# Side-chain replacements in a minibinder for a Fusobacterium YhcH/YjgK/YiaL protein

The target is a YhcH/YjgK/YiaL family protein from Fusobacterium.

Target sequence: MIYDKIENIGRYLGISNYLDQAIRYIMTGNYQKAEYGRNVVAGEDIYYNCPEGAMAKNVEGMDYEYHRTYIDIHIPLKGKENIAFFEMKQGKEVKSYEEENDYGLYQGIAEGKLCIKEGEFLMLFPEEVHLALMKVEEEATPIEKVIFKVRAK

Starting binder, the initial reference: SEAERLRAEVLERAKRAAIRYLEEEVAELEARGAKPEVIEAVRRQLRFVKRTSAEKLYKMLGRGGYSMYGSYMYVFFKEAEAGLEALR

Modelled complex:
């Protein structure tokens, strides 16, 4: 996983062709004009979702997810969230990977969490187990965010 | 067909569970005097779920899992999975 400032995202050019395209698109700033729902950059290879009414809130007891087809790039537009993670080997499989929907589920205890805020991103590679939209404050707080889906080679 | 009808019924039940979850969240937030903008964000989620077909909610899972949409999608997913598994 990669946690950094948006202004530094160009450091990660050279990993793959699709990721380079996504990084260059992010560097234009055009993702900030996201419409709620799906926003297409390059067909099914690169798109980003802007969930309507997103909230960072209590997610205790929820399963963690991972992907294989896509790299995730979580980018808060307004507000902040915690994203928790653990190594797959430290958890227990709850749902085996499903190719149609590009996810599987694990249960476990967070080994760490990162507070991602405006001007930052969290990039999650295939099989990196995570749980997003975790509360930062005692009370639930609204957040505006996009999540890029970038095809992994 | 009967299989299609049963599947649709499972997904509708999952949608109702997500709606109930969000309605309970609104009630809880109102009871403790949460800020109006927090309550409105949850009401916005509730309106989105209510106006979205259960089939479309299920297809949203195939766009990167439930964590990007939040806890109401987790509730929907768990109910849908349990129901679909029971249909075999």
């Amino acid at each position: 996983m990669i946690y950094d400032k948006i202004e530094n995202i160009g450091r990660y050019l050279g990993i793959s062709n699709y990721l380079d395209q996504a990084i260059r698109y992010i560097m234009t700033g055009n993702y900030q004009k996201a419409e709620y729902g799906r926003n297409v950059v390059a067909g099914e290879d690169i798109y980003y979702n802007c969930p309507e009414g997103a909230m960072a809130k209590n997610v205790e007891g929820m399963d963690y997810e991972y992907h294989r087809t896509y790299i995730d790039i979580h980018i808060p537009l307004k507000g902040k969230e915690n994203i928790a993670f653990f190594e797959m080997k430290q958890g227990k499989e709850v749902k085996s990977y499903e190719e149609e929907n590009d996810y599987g589920l694990y249960q476990g205890i967070a080994e760490g969490k990162l507070c991602i805020k405006e001007g930052e991103f969290l990039m999650l590679f295939p099989e990196e187990v995570h749980l997003a939209l975790m509360k930062v404050e005692e009370e639930a707080t609204p957040i505006e965010k996009v999540i890029f889906k970038v095809r992994a080679k | 067909s009967e299989a299609e009808r049963l599947r649709a019924e499972v997904l509708e039940r999952a949608k109702r569970a997500a709606i109930r979850y969000l309605e309970e969240e609104v009630a809880e937030l109102e009871a403790r005097g949460a800020k109006p903008e927090v309550i409105e964000a949850v009401r916005r989620q509730l309106r989105f779920v209510k106006r979205t077909s259960a089939e479309k909610l299920y297809k949203m899972l195939g766009r990167g899992g439930y964590s990007m949409y939040g806890s109401y999608m987790y509730v929907f997913f768990k109910e849908a999975e349990a129901g679909l598994e029971a249909l075999r």

All structures and binding effects here are model predictions, and experiments might show something different.

## 1. Candidate p.Gly64Asn

Binder Gly64, in a loop, grazes target Glu65 and Lys149. With asparagine there, the predicted interface is likely as good as that of the reference. Asn64 gains a hydrogen bond to target Asn49 while the backbone of binder Arg63 loses one, so the effects may cancel. The reference stays.

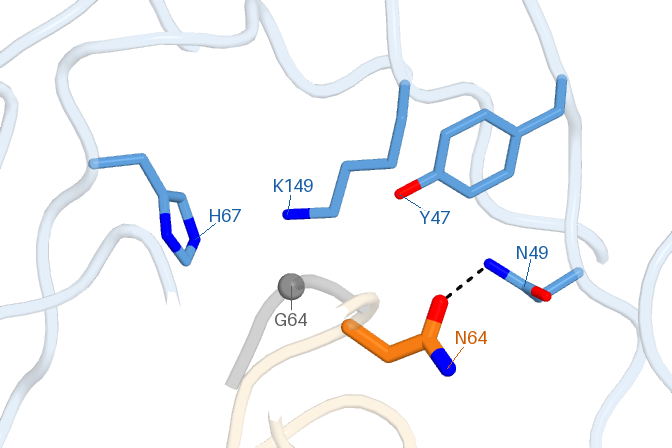
The p.Gly64Asn site, with the old residue in gray, the new in orange, and target Tyr47, Asn49, His67 and Lys149 in blue. Throughout, dashed lines are the polar contacts of just the one model drawn; the description keeps to bonds found in a majority of the models.

## 2. Candidate p.Gly65Leu

The binder's next loop residue, Gly65, lightly touches target Glu65 and His67. The leucine variant's predicted affinity seems about the same as the reference's. Leu65 finds no lasting partner, and the backbone hydrogen bonds from binder Arg63 and Tyr66 to target Asn49 and Glu65 disappear at little apparent cost. Glycine is retained.

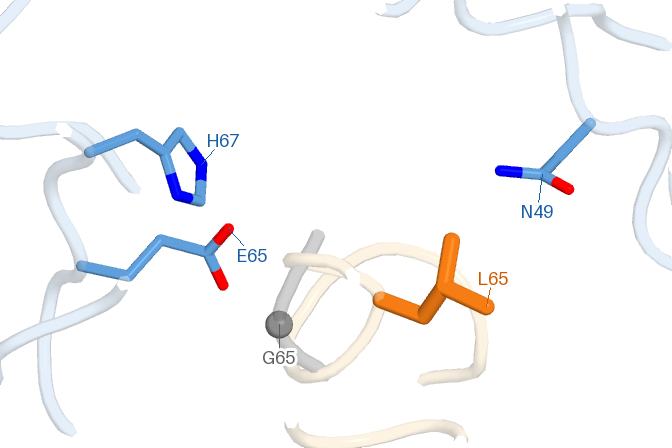
Replacement p.Gly65Leu with target Asn49, Glu65 and His67.

## 3. Candidate p.Ala41Pro

Ala41, in binder helix 2, rests against target Met55 and Pro142. For this binder, proline is predicted to hinder binding. Pro41 keeps both contacts, but binder Arg63 and Ser71 lose their hydrogen bonds to target Asn49 and Lys57. Lacking an amide hydrogen, proline may disturb the helix and shift the binder. Alanine stays.

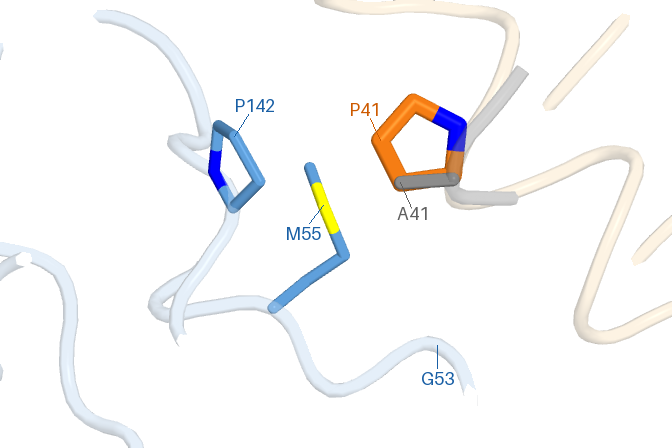
Replacement p.Ala41Pro with target Gly53, Met55 and Pro142.

## 4. Candidate p.Arg44Met

Binder Arg44, also in helix 2, hydrogen-bonds to target Tyr36. The methionine variant's affinity is estimated to be higher than the reference's. Met44 lies against target Tyr36, Glu52 and Gly53, and binder Val38 and Ala41 gain packing, although Ser71 loses its bond to target Lys57. A flexible, nonpolar side chain probably seats the helix more closely. This candidate becomes the reference.

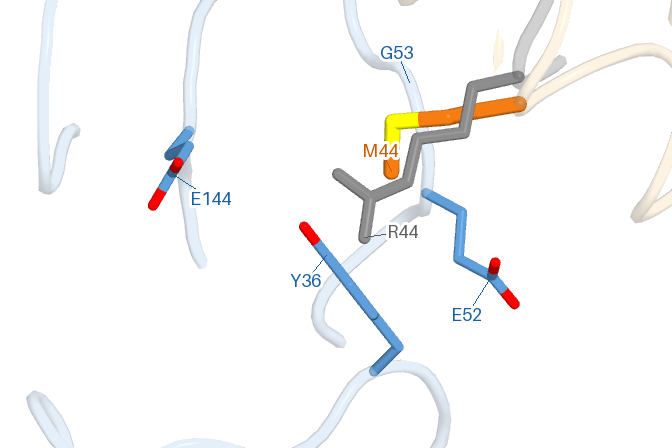
Replacement p.Arg44Met with target Tyr36, Glu52, Gly53 and Glu144.

## 5. Candidate p.Gly65Leu

In the new reference, binder Gly65 only brushes target Glu65. The predicted binding outlook for leucine in this setting is likely neutral. Leu65 just reaches target Asn49, and binder Tyr74 loses a hydrogen bond to the backbone of target Gly61. The added bulk appears to find no pocket to fill and is not carried forward.

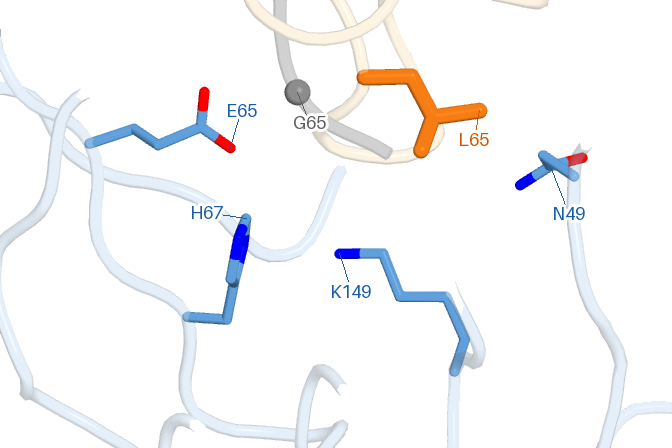
Replacement p.Gly65Leu with target Asn49, Glu65, His67 and Lys149.

## 6. Candidate p.Ser71Pro

Ser71, at the start of binder helix 4, makes glancing contact with target Lys57, Asn58 and Met62. Here proline raises predicted binding. Its ring settles against Lys57 and Met62. A helix's first turn needs no amide hydrogen for helical bonding, so proline can plausibly add packing and rigidity without disruption. This candidate becomes the reference.

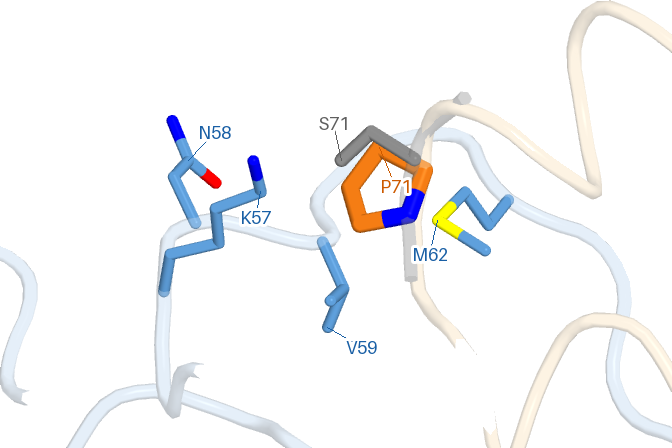
Replacement p.Ser71Pro with target Lys57, Asn58, Val59 and Met62.

## 7. Candidate p.Gly65Arg

Binder Gly65 still sits at the edge of target Glu65. With arginine, the modelled interface is likely worse than that of the reference. Arg65 forms no salt bridge with that glutamate, binder Arg63 loses its backbone bond to target Asn49, and binder Phe77 leaves target Leu105. Since leucine is tolerated, arginine's charge or length may be responsible. The reference stays.

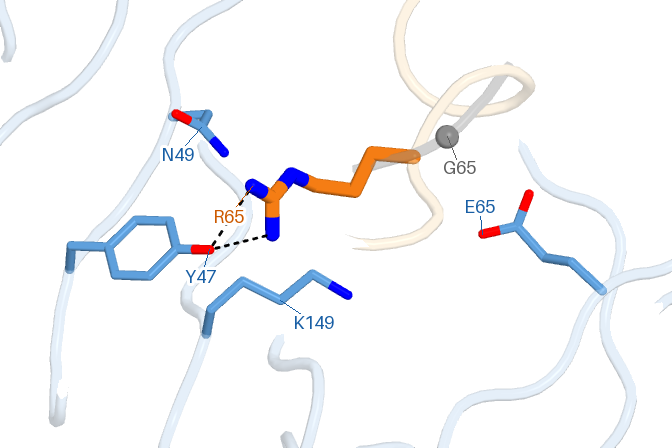
Replacement p.Gly65Arg with target Tyr47, Asn49, Glu65 and Lys149.

## 8. Candidate p.Glu37Tyr

Glu37, in binder helix 2, skims target Pro142. The tyrosine variant's predicted affinity seems lower than the reference's. Tyr37 leans on Pro142, and binder Gln45 gains a hydrogen bond to target Lys57, but binder Val38 and Ala41 lose their packing against target Pro142 and Gly53, respectively. The ring may win its contact by displacing its neighbours. Glutamate is retained.

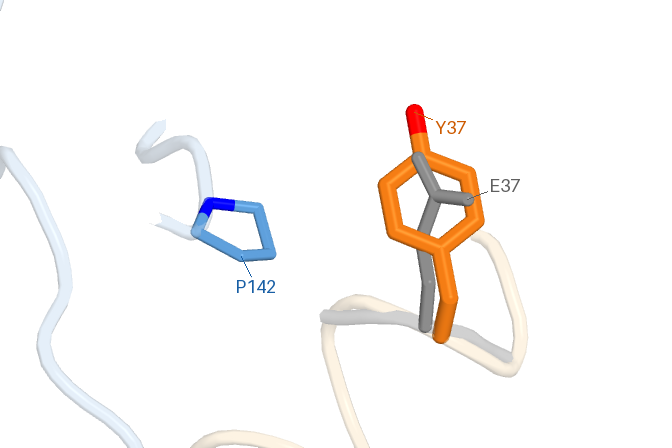
Replacement p.Glu37Tyr with target Pro142.

## 9. Candidate p.Gly62Glu

Gly62, in binder helix 3, has faint contacts with target Asn101, Asp102, Tyr103 and Lys149. For this binder, glutamate is expected to hinder binding. Glu62 packs against target Glu100 and Asn101 and makes a backbone hydrogen bond to the latter. Repulsion from the nearby Glu100 carboxylate probably outweighs these gains. The replacement is dropped.

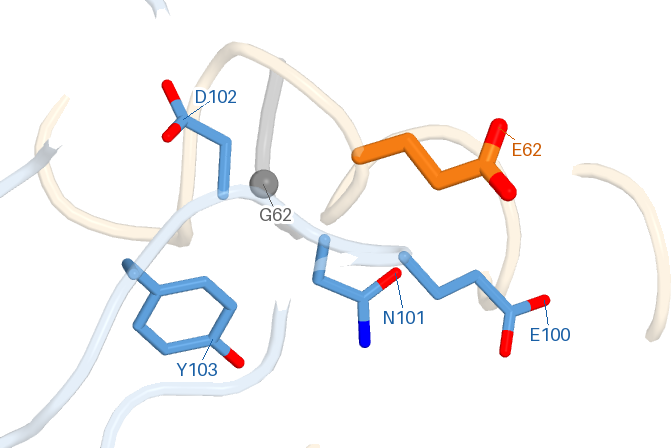
Replacement p.Gly62Glu with target Glu100, Asn101, Asp102 and Tyr103.

## 10. Candidate p.Ala80Val

Ala80, in binder helix 4, has no persistent contact with the target. The valine variant's affinity is estimated to be close to the reference's. Val80 has no partner either, which probably explains the indifference. The reference stays.

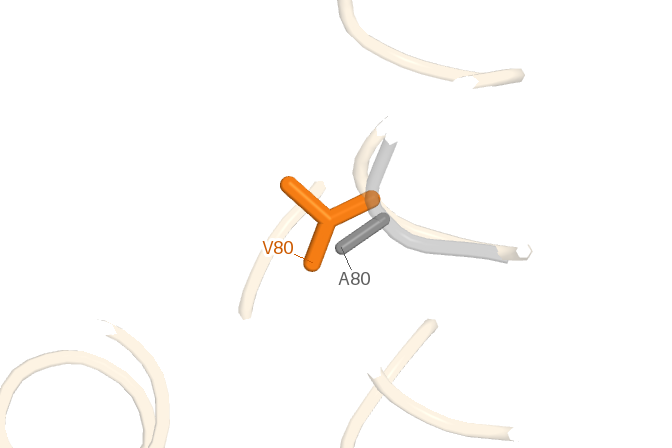
Replacement p.Ala80Val, with no target residue near enough to show.

## 11. Candidate p.Gln45Val

Gln45, in binder helix 2, lies against target Gly53 and hydrogen-bonds to its backbone. The predicted binding outlook for valine is likely strongly negative. Val45 keeps the packing but cannot make the bond. Other contacts rearrange: among the changes, binder Tyr69 gains a bond to the backbone of target Glu52, while binder Ala41 leaves target Met55 and binder Lys78 loses its salt bridge to target Asp63. Glutamine may hold the helix in register, and β-branched valine also suits helices poorly. Glutamine stays.

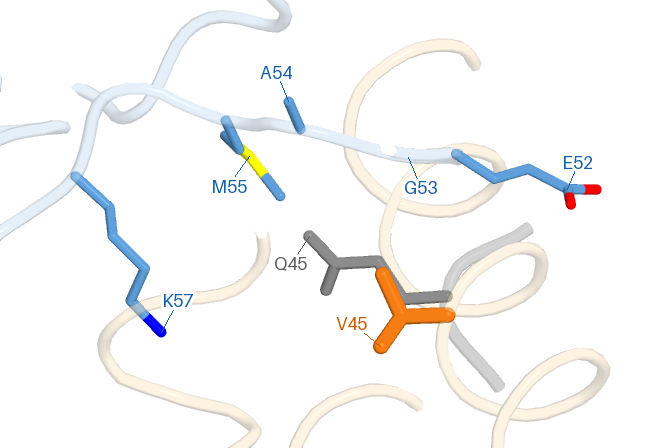
Replacement p.Gln45Val with target Glu52, Gly53, Ala54, Met55 and Lys57.

## 12. Candidate p.Met68Asp

Met68, in the binder loop, packs against target Asn49 and Ile147. Here aspartate raises predicted binding. Asp68 still meets Ile147 and forms a salt bridge with target Lys149. Binder Arg63, Tyr66 and Tyr69 gain hydrogen bonds to target Tyr47, Glu65 and Asn49, respectively. This polar network apparently outweighs the closeness of Asp68 to the target's acidic Glu65 and Asp72. This candidate becomes the reference.

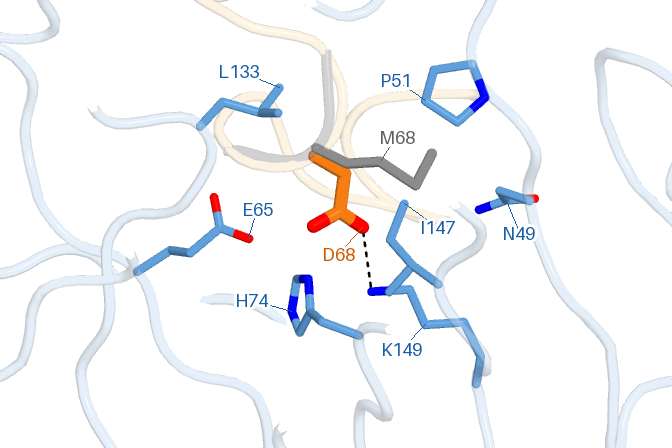
Replacement p.Met68Asp with target residues including Asn49, Glu65, Ile147 and Lys149.

## 13. Candidate p.Met44Arg

Binder Met44 rests on target Tyr36, Glu52 and Gly53. With the original arginine back, the computed interface is likely worse than that of the reference. Arg44 hydrogen-bonds to Tyr36, touches Gly53 and forms a salt bridge with target Glu144. These polar contacts, which must compete with water, seem worth less than methionine's broader packing. Methionine stays.

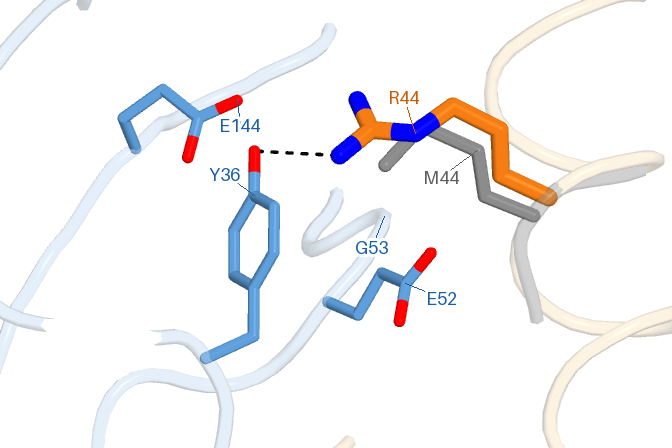
Replacement p.Met44Arg with target Tyr36, Glu52, Gly53 and Glu144.

## 14. Candidate p.Gly70Ala

Gly70, ending the binder loop, grazes target Met62 and Leu133. The alanine variant's predicted affinity seems far lower than the reference's. Ala70 only brushes these residues and target Lys57, but binder Asp68 loses its salt bridge to target Lys149 and its proximity to target Glu65 and Asp72. The loop may need glycine's small size or backbone freedom to position Asp68. Glycine is retained.

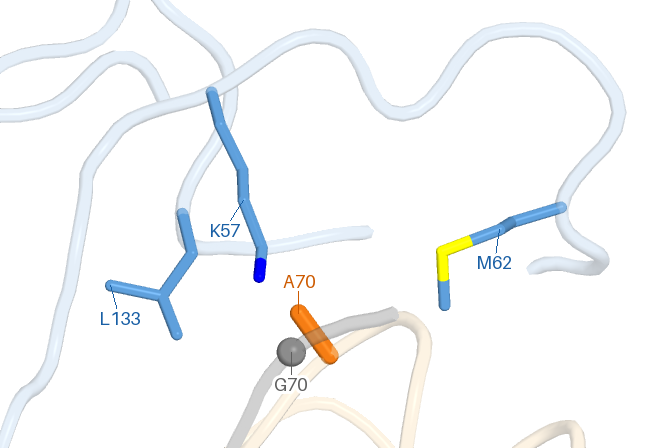
Replacement p.Gly70Ala with target Lys57, Met62 and Leu133.

## 15. Candidate p.Leu61Thr

Leu61, in binder helix 3, scarcely reaches target Asn101. For this binder, threonine is predicted to be binding-neutral. Thr61 has no stable target contact, and binder Tyr66 and Tyr69 lose hydrogen bonds to target Glu65 and Asn49. The contacts do not explain why those losses cost so little. The reference stays.

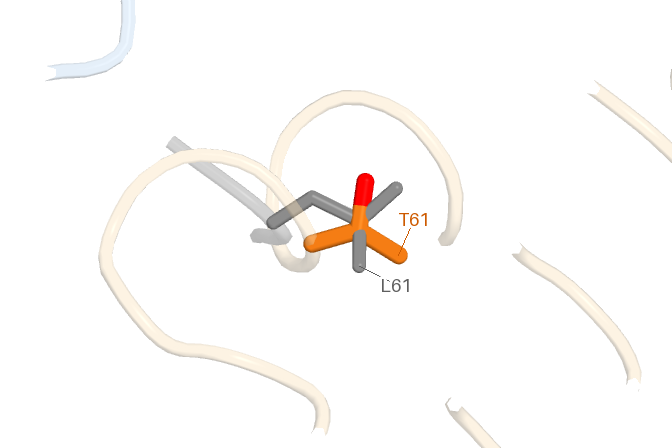
Replacement p.Leu61Thr, with no target residue near enough to show.

## 16. Candidate p.Tyr69Leu

Tyr69, in the binder loop, hydrogen-bonds to target Asn49 and lies against target Pro51. The leucine variant's affinity is estimated to be lower than the reference's. Leu69 only skims target Pro51 and Leu133. Losing both ring and hydroxyl probably outweighs any relief as binder Arg63 moves away from the like-charged target Arg38. Tyrosine stays.

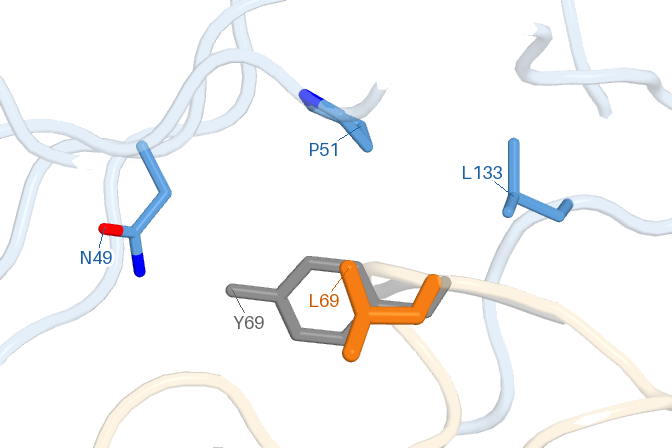
Replacement p.Tyr69Leu with target Asn49, Pro51 and Leu133.

## 17. Candidate p.Arg63Gln

Arg63, in binder helix 3, forms a salt bridge with target Glu44, sits near target Arg38, and makes backbone hydrogen bonds to target Tyr47 and Asn49. The predicted binding outlook for glutamine is likely neutral. Gln63 keeps only the Asn49 bond, so lost attraction may be balanced by lost repulsion. The reference stays.

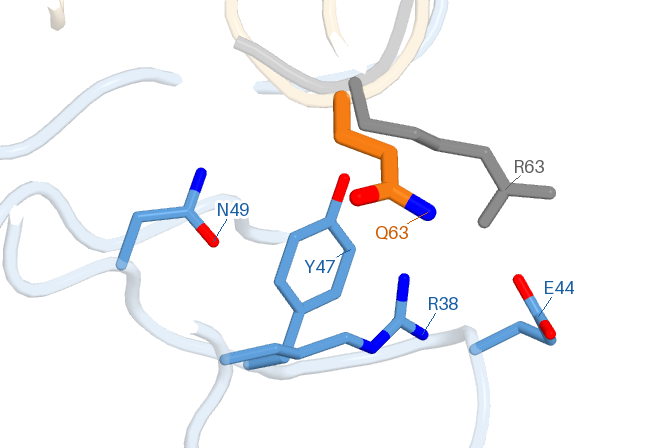
Replacement p.Arg63Gln with target Arg38, Glu44, Tyr47 and Asn49.

## 18. Candidate p.Arg32Lys

Arg32, in binder helix 1, forms a salt bridge with target Glu139. Here lysine keeps predicted binding steady. Lys32 preserves the bridge, suggesting that either positive side chain serves. Binder Ser67 exchanges a hydrogen bond to target Glu65 for one to the backbone of target Ala132. Arginine is retained.

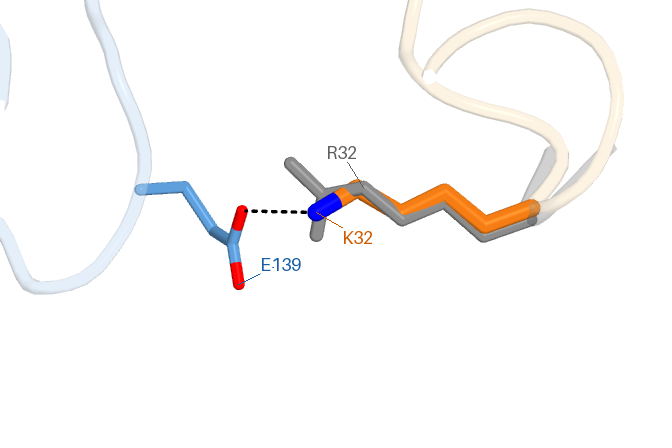
Replacement p.Arg32Lys with target Glu139.

## What the target wants from a binder

The best design is candidate 12, carrying p.Arg44Met + p.Met68Asp + p.Ser71Pro. It is predicted to bind far better than the starting binder, and its interface is modelled with confidence.

Final sequence: SEAERLRAEVLERAKRAAIRYLEEEVAELEARGAKPEVIEAVRMQLRFVKRTSAEKLYKMLGRGGYSDYGPYMYVFFKEAEAGLEALR

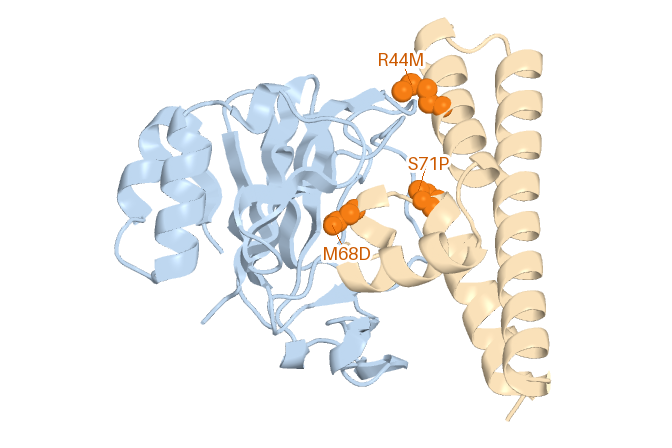
The final complex, with the target in pale blue, the binder in pale orange and the side chains that differ from the start as orange spheres.

Along binder helix 2, the predictions favor close packing with a polar anchor: alanine at 41 against target Met55 and Pro142, methionine at 44 across target Tyr36, Glu52 and Gly53, and glutamine at 45 bonding to the Gly53 backbone.

In and beside the binder loop, they favor aspartate at 68 for target Lys149, tyrosine at 69 for target Asn49 and Pro51, glycine at 70, and proline at 71 against target Lys57 and Met62. Binder Tyr66, Tyr74 and Phe77 add aromatic packing, although no candidate tests them. Binder positions 32, 61, 63, 64 and 80 accept the replacements tried without predicted gain, as 65 does leucine.

The predictions most strongly disfavor valine at binder position 45 and alanine at 70. They also weigh against tyrosine at 37, proline at 41, arginine at 44 or 65, glutamate at 62 and leucine at 69. Overall, they favor new contacts that support neighbouring interactions over those that displace them.